Target, NADH-quinone oxidoreductase subunit C from Planctomycetia: MFSPTFEFSLLEQQLPGGSVRLVEATTGDSWIELKSHALRQACQLLRDHQDCQFNVLSDLTAVDWFSPAGKKPVIADPRFEVVYHLLSLSRRQTLTLKVILPRPGGDELSKDAELPEIPSIADLWLAANWHEREAFDMFGIRFKGHPDLRRILCPEDWEGYPLRKDYEFPLEYHGIRGR

Starting design, a 72-residue minibinder: GEEEEYEKYKEEAIKIVKELFEKYPDEYVEFIAHLISKLLKGKYYILPIKEGDKYYVYFKKGNRQDIIEIER

The two are predicted to dock like this:
């Protein structure tokens, strides 16, 4: 199992106090948890620092921890996590980052409701451009500073965010009945 | 067994990525491979990488992963 103790120590020295935490996993790889306000500085350092060189964003995903009604929650408070998988080609090393975001309740969100927001890293890794659009499209997470944040899989007029755990597909869309 | 299965799918991933780079502009190759990996539901992850004039495949299955330099 991999634990990113070097990367954590580097970030802890450079980032505001309390903005970074090492999470030791009992199974699988450990990860670094970041406050959203520290994300860009952390990513810049991890990409550019001589002893890091994480030059590839191999994946960016969101996880919805919402538990539907009648199910026991896995965690006490519903939240989104944005999960970043980084890769250093020269070091042959991977790294997992997680940012926890507040999760708005239910489908009652309006089109101008406050969406959870996280800084964009599309200027740091080219692949983040379309990864962030996918997370926005599927989960309704805004990426502040993204150059062109719009839906990539759903039609532009699609209502809601289909990978949220409380999403209900419409019965009809443009005259086509769902079922 | 498990080792033979891993090597089999790694070789298939290399073939897929080489074919994608042959058929599509580099920008599309990364997105297409991402969609393929999503359809595999995390059983296998395939990432084409272009770094300068060198090409790689990142392949992951379970806890195992490899980075393989390939020729275009």
């Amino acid at each position: 199992m991999f634990s990113p103790t070097f990367e954590f120590s580097l970030l802890e020295q450079q980032l505001p106090g309390g903005s970074v935490r090492l999470v030791e996993a009992t199974t699988g790889d450990s990860w670094i948890e970041l406050k959203s306000h520290a994300l860009r500085q952390a990513c810049q350092l991890l990409r550019d620092h001589q002893d890091c060189q994480f030059n590839v964003l191999s994946d960016l995903t969101a996880v919805d921890w919402f538990s539907p009604a009648g199910k026991k929650p896995v965690i006490a408070d519903p939240r989104f996590e944005v999960v970043y998988h980084l890769l250093s080609l020269s070091r042959r090393q991977t790294l997992t980052l997680k940012v926890i975001l507040p999760r708005p309740g239910g489908d009652e969100l309006s089109k101008d409701a406050e969406l959870p927001e996280i800084p964009s890293i599309a200027d740091l890794w080219l692949a983040a451009n379309w990864h962030e659009r996918e997370a926005f499209d599927m989960f309704g997470i805004r990426f502040k500073g993204h150059p062109d944040l719009r839906r990539i899989l759903c039609p532009e007029d699609w209502e809601g965010y289909p990978l949220r755990k409380d999403y209900e597909f419409p019965l009809e869309y443009h005259g086509i009945r769902g079922r | 067994g498990e080792e033979e299965e891993y090597e089999k799918y790694k070789e298939e991933a290399i073939k897929i990525v080489k074919e994608l780079f042959e058929k599509y502009p580099d920008e599309y190759v990364e997105f297409i491979a991402h969609l393929i990996s999503k359809l595999l539901k995390g059983k296998y992850y395939i990432l084409p990488i272009k770094e300068g004039d060198k090409y790689y495949v990142y392949f992951k299955k379970g806890n195992r992963q490899d980075i393989i330099e390939i020729e275009r």

The site has two parts. The binder's second helix meets target W130 and E134, on a helix, and I152, in a loop. The binder's three strands lie against target strand residues N55, V56, S58, L87 and R92 and loop residue L89. All structures and outcomes here come from computation, with no affinity measured.

## Round 1: E30Q, Y58F, Q65F

Binder E30, in helix 2, rests on target W130. Y58, in strand 2, contacts target L87, and Q65, in strand 3, grazes target T94. If you make these three substitutions, predicted binding goes up sharply, and the variant becomes the running best.

Q30 only brushes target A127 and W130, while F58 lies against L87 and T94, and F65 against T94. The phenyl rings plausibly give this patch better nonpolar cover, though no single substitution can take the credit.

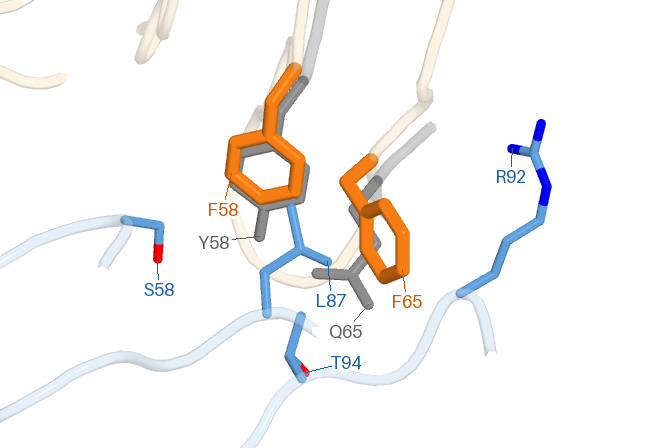
Y58F and Q65F near target S58, L87, R92 and T94, with old side chains gray, new ones orange and target residues blue. These views use one predicted model apiece and draw its polar contacts as dashes; a bond that most other predictions lack is treated as absent in the text.

## Round 2: F31Y

Binder F31, in helix 2, sits against target W130 and I152. Following F31Y, predicted binding is essentially unaltered, and the running best keeps F31.

Tyrosine touches the same residues. The ring appears to do the work, with the hydroxyl tolerated but adding nothing evident.

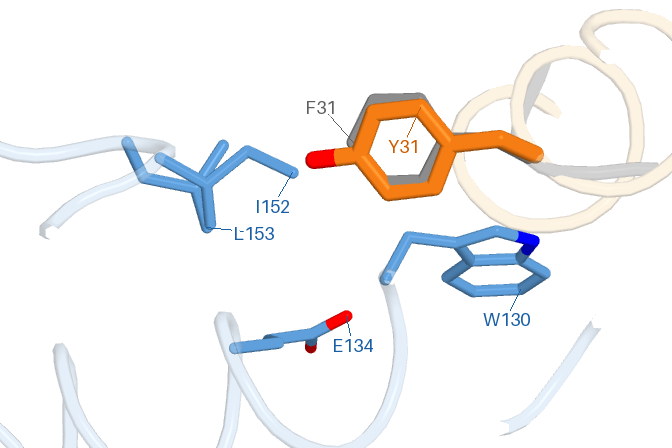
F31Y with target W130, E134, I152 and L153.

## Round 3: H34M

Binder H34, in helix 2, contacts target W130 and E134 and hydrogen-bonds to the latter. Bearing H34M, the binder is predicted to bind much less strongly, so H34 stays.

Methionine lies against target W130 and H131 but cannot donate a hydrogen bond to the E134 carboxylate. Losing that polar pairing is the likely cost, and a new salt bridge from binder K38 to target D59 does not make up for it.

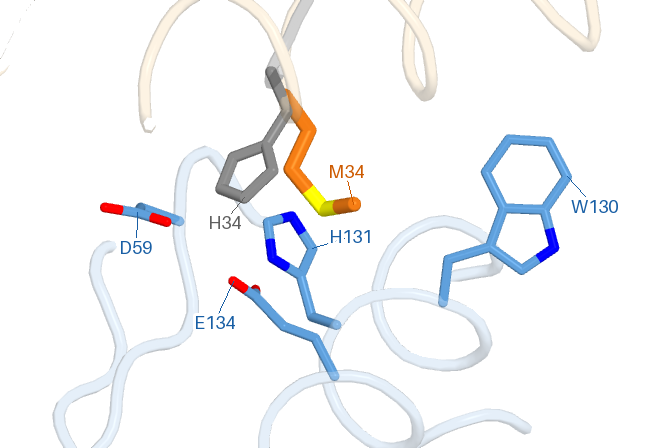
H34M with target D59, W130, H131 and E134.

## Round 4: F58L

Binder F58 covers target L87 and T94. The F58L variant's predicted affinity decreases steeply, and the substitution is dropped.

Leucine hardly reaches L87. Binder I67 loses its backbone hydrogen bond to target R92, and helix 2 contacts shift, with binder E27 and Y28 meeting target L126 and W130. The broad, flat ring may be needed to seat the sheet, which hydrophobicity alone does not seem to achieve.

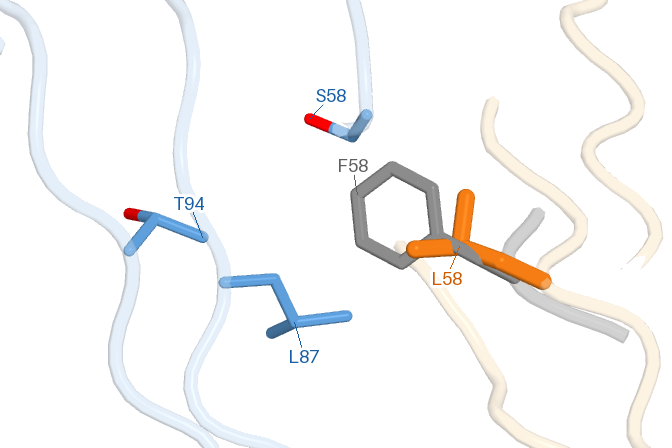
F58L with target S58, L87 and T94.

## Round 5: I49A

Binder I49, in strand 1, nestles against target V56 and L89. With I49A on the binder, predicted affinity decreases relative to the running best, which keeps I49.

Alanine retains L89 but not V56, and binder E51 also loses contact with L89. A methyl group is probably too small to fill this hydrophobic spot.

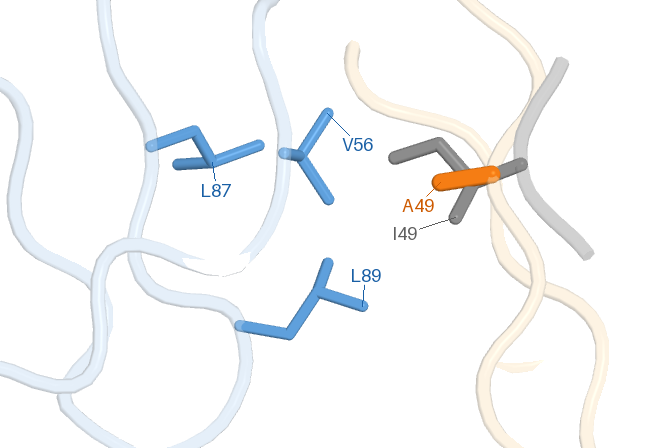
I49A with target V56, L87 and L89.

## Round 6: L47V

Binder L47, in strand 1, leans on target S58. If you make L47V, predicted binding goes up, and the substitution is carried forward.

Valine still touches S58, and the contact changes lie elsewhere. Binder Q30 gains a hydrogen bond to the target L57 backbone, F31 reaches target E134, and H34 trades target W130 for H131. Binder Y45 gives up its packing and backbone hydrogen bond at target S58. Valine is compact and favors strands, so it may let the binder settle more comfortably.

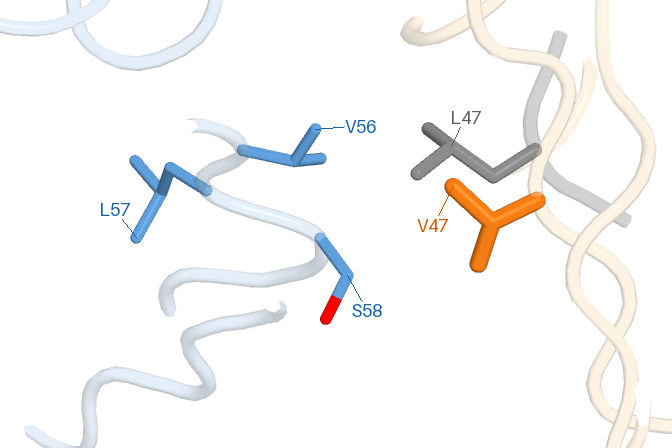
L47V with target V56, L57 and S58.

## Round 7: L35I, E51W

Binder L35, in helix 2, contacts target L153, and E51, in strand 1, contacts target L89. Following L35I and E51W, predicted binding is enhanced, and both join the running best.

I35 only skims L153, while W51 spreads over target N55 and L89. Binder H34 regains target W130, and Y45 now hydrogen-bonds to target D59 and the S58 backbone, though F31 leaves E134. The indole's wide surface is a plausible source of the gain, but this round does not separate the substitutions.

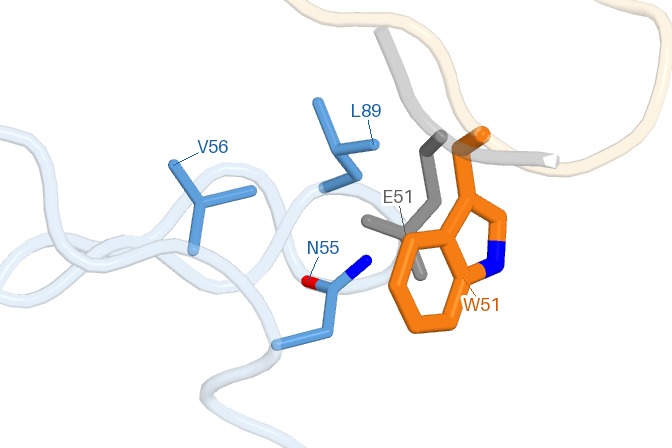
E51W with target N55, V56 and L89.

## Round 8: F58V

Binder F58 now touches target S58, L87 and T94. Bearing F58V, the binder is expected to bind far less strongly, and F58 is retained.

Valine reaches only L87. Binder I67 comes off target L87, and H34 loses its packing against target W130 and E134. As with leucine, removing the ring seems to disturb both parts of the interface.

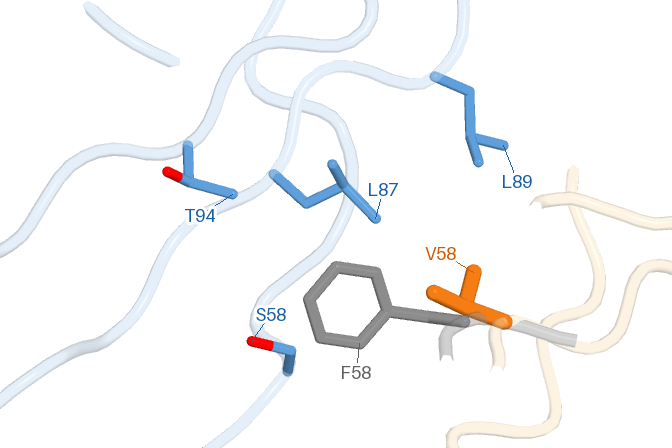
F58V with target S58, L87, L89 and T94.

## Round 9: Y9D

Binder Y9, in helix 1, has no consistent contact with the target. The Y9D variant's predicted affinity is roughly maintained, and the running best is unchanged.

Aspartate makes no lasting contact either, which probably explains why so different a side chain matters so little to the interface.

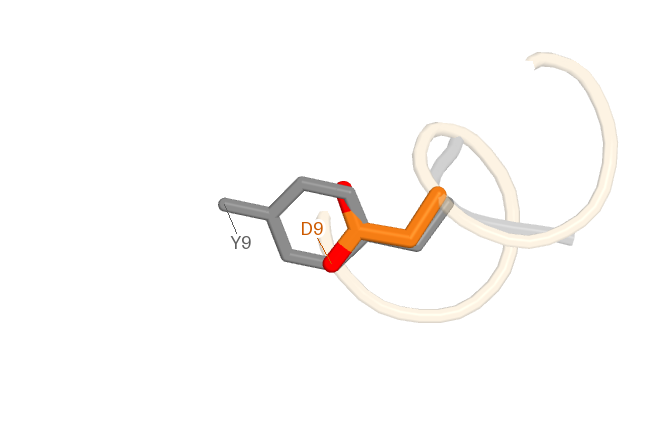
Y9D, with no target residue close enough to draw.

## Round 10: F31L, Y45R, F58Y

Binder F31 contacts target W130 and I152. Y45, in strand 1, hydrogen-bonds to target D59 and the S58 backbone, and F58 spans target S58, L87 and T94. With F31L, Y45R and F58Y together, predicted affinity decreases relative to the running best, and none is kept.

L31 loses I152, Y58 loses T94, and binder H34 leaves target H131. R45 keeps the backbone hydrogen bond and forms a salt bridge with D59. Thinner packing may outweigh that charge pair, although the individual effects are unresolved.

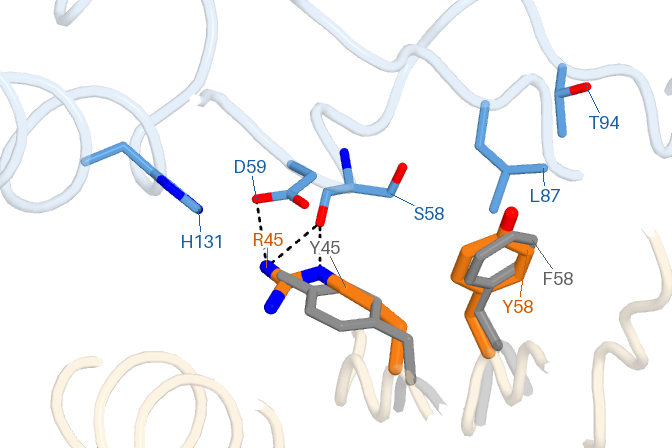
Y45R and F58Y with target S58, D59, L87, T94 and H131.

## Round 11: Q30F, F31Y, Y45K

Binder Q30 touches target W130 and hydrogen-bonds to the L57 backbone. F31 rests on target W130 and I152, and Y45 bonds to target S58 and D59. If you make Q30F, F31Y and Y45K, predicted binding goes down sharply, and the set is discarded.

F30 merely grazes W130, and its ring cannot bond to L57. K45 forms a salt bridge with D59 but loses the S58 backbone bond. Y31 keeps its contacts and was neutral alone, so the lost hydrogen bonds at binder positions 30 and 45 are the likelier cause.

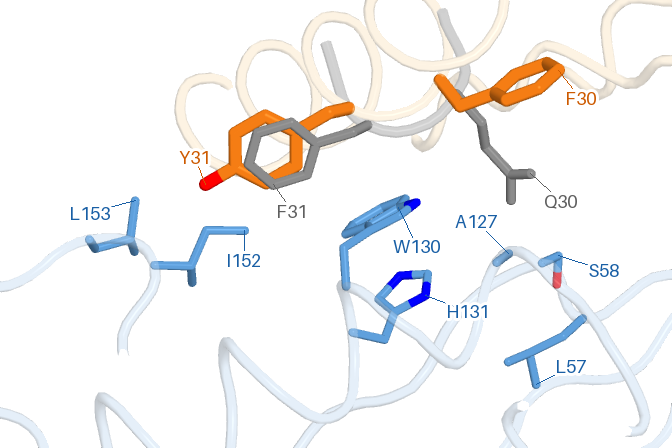
F31Y and Q30F with target L57, S58, A127, W130, H131, I152 and L153.

## Round 12: G42A, I67V

Binder G42, in a loop, has no stable target contact. I67, in strand 3, lies against target L87, L89 and R92 and makes a backbone hydrogen bond to R92. Following G42A and I67V, predicted binding is reduced, and neither is adopted.

V67 keeps the hydrogen bond but packs only against L87, suggesting that isoleucine's extra carbon matters. A42 stays clear of the target, though it could strain the loop.

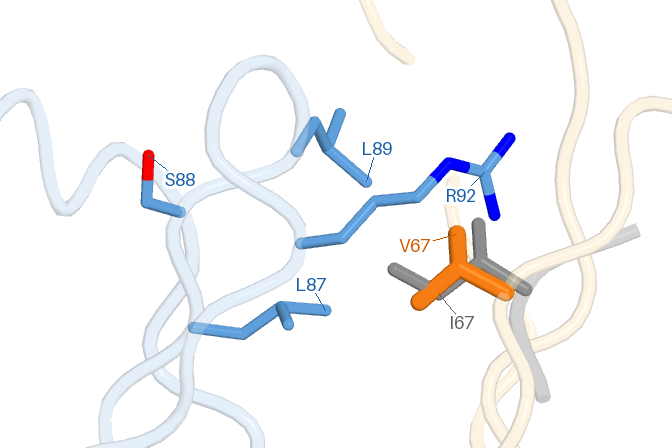
I67V with target L87, S88, L89 and R92.

## Round 13: H34F, V47K

Binder H34 contacts target W130, H131 and E134, hydrogen-bonding to the last, and V47 touches target S58. Bearing H34F and V47K, the binder is predicted to bind much less strongly, and the running best stands.

The complex cannot be modelled reliably, so the new contacts are unknown. Phenylalanine cannot hydrogen-bond to E134, and lysine puts a long, charged chain where a compact one served. Either could be responsible.

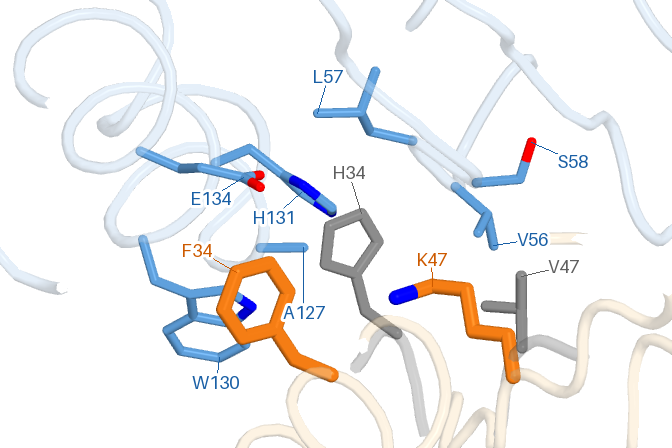
H34F and V47K with target V56, L57, S58, A127, W130, H131 and E134.

## Round 14: H34Q, Y45F, F58T

Binder H34 hydrogen-bonds to target E134, Y45 does so to target S58 and D59, and F58 covers target S58, L87 and T94. The H34Q, Y45F, F58T variant's computed affinity decreases greatly, and all three are rejected.

No dependable binding geometry emerges. F45 lacks the hydrogen-bonding hydroxyl, Q34 lacks histidine's ring, and T58 resembles the valine that fared badly, but the blame cannot be apportioned.

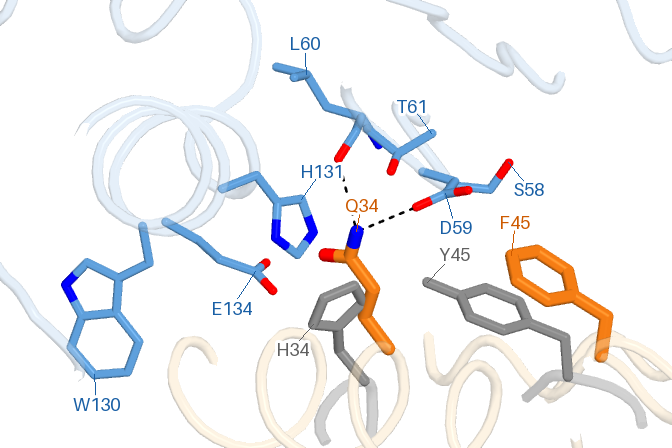
H34Q and Y45F with target S58, D59, L60, T61, W130, H131 and E134.

## Round 15: Q30M, F58Y

Binder Q30 bonds to the target L57 backbone and touches W130, while F58 contacts target S58, L87 and T94. With Q30M and F58Y on the binder, predicted affinity decreases relative to the running best, which keeps Q30 and F58.

M30 retains W130 but loses the hydrogen bond, and binder Y45 loses its bonds to target D59 and the S58 backbone. Y58 preserves the ring's contacts. A weakened polar network is a reasonable explanation, though either substitution might cause it.

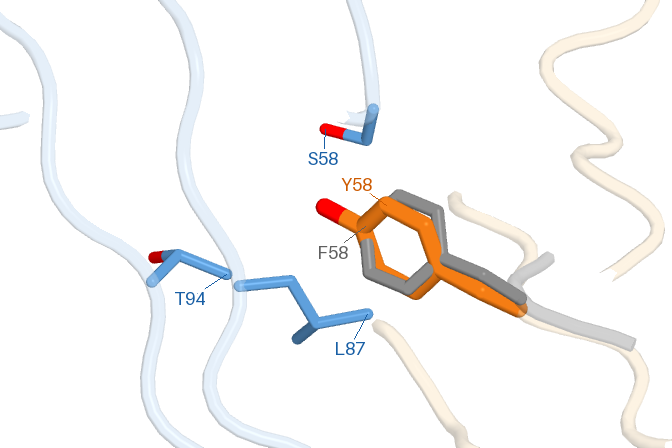
F58Y with target S58, L87 and T94.

## Round 16: N63V

Binder N63, in a loop, makes no persistent target contact. If you make N63V, predicted binding goes down, so N63 remains.

Valine picks up target G28, while binder H34 loses target H131. These contacts do not clearly explain the decline. Asparagine may simply suit the loop's shape better than a branched residue.

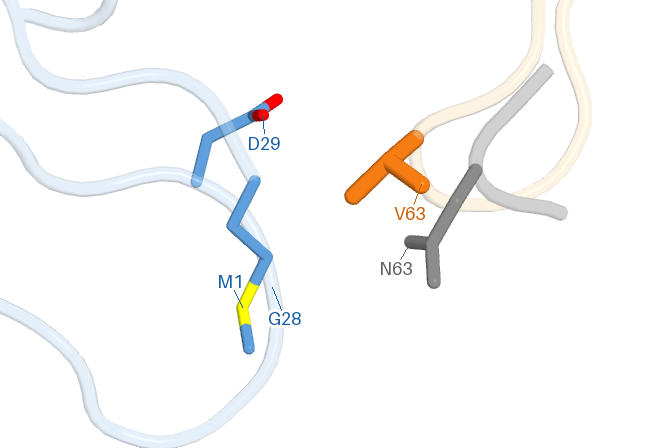
N63V with target M1, G28 and D29.

## Round 17: W51I

Binder W51 lies across target N55 and L89. Following W51I, predicted binding is reduced, and tryptophan stays.

Isoleucine makes only glancing contact with both. This isolates a contribution from W51 and suggests that the position needs reach and surface area beyond what a medium-sized hydrophobic residue offers.

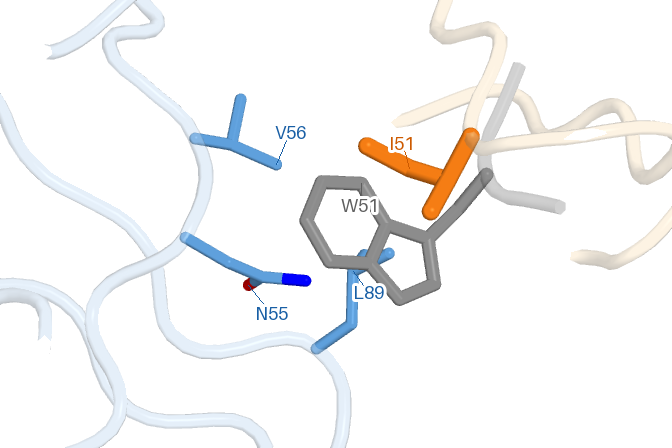
W51I with target N55, V56 and L89.

## Round 18: I49M

Binder I49 sits against target V56 and L89. Bearing I49M, the binder is predicted to bind far less strongly, and the substitution is not kept.

The modelled arrangement is too uncertain to assign contacts. Since both the smaller alanine and the longer, flexible methionine fare worse, this spot probably depends on isoleucine's size and branched shape.

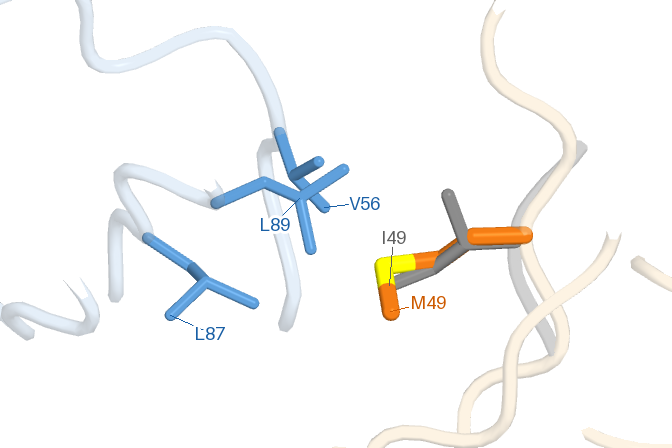
I49M with target V56, L87 and L89.

## The overall best design

The round 7 design, carrying E30Q, L35I, L47V, E51W, Y58F and Q65F, is the overall best. Its interface is confidently modelled, and its predicted binding is far better than the starting design's.

Final sequence: GEEEEYEKYKEEAIKIVKELFEKYPDEYVQFIAHIISKLLKGKYYIVPIKWGDKYYVFFKKGNRFDIIEIER

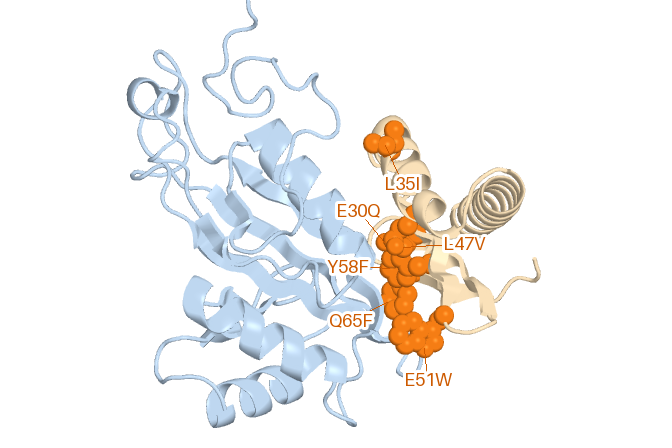
The whole final complex, with the target pale blue, the binder pale orange and side chains that differ from the start as orange spheres.

## What this target wants

On the binder's sheet, the predictions favor well-fitted nonpolar side chains: F58 over target S58, L87 and T94, I49 against V56 and L89, W51 across N55 and L89, and compact V47 at S58. They also favor F65 near target T94 and I67 against L87, L89 and R92, although these were changed only in combinations.

On helix 2, they favor H34 paired with target E134, and phenylalanine or tyrosine at binder position 31 against target W130 and I152. With less certainty, they favor Q30 and strand residue Y45 as hydrogen-bond partners for the target's L57 to D59 stretch.

The predictions argue against removing the ring at binder position 58, replacing H34, shortening or lengthening I49, shrinking W51, or putting valine at loop position 63. No variant that adds a salt bridge to target D59 comes out ahead, so that charge pair looks a poor trade for the existing packing and hydrogen bonds.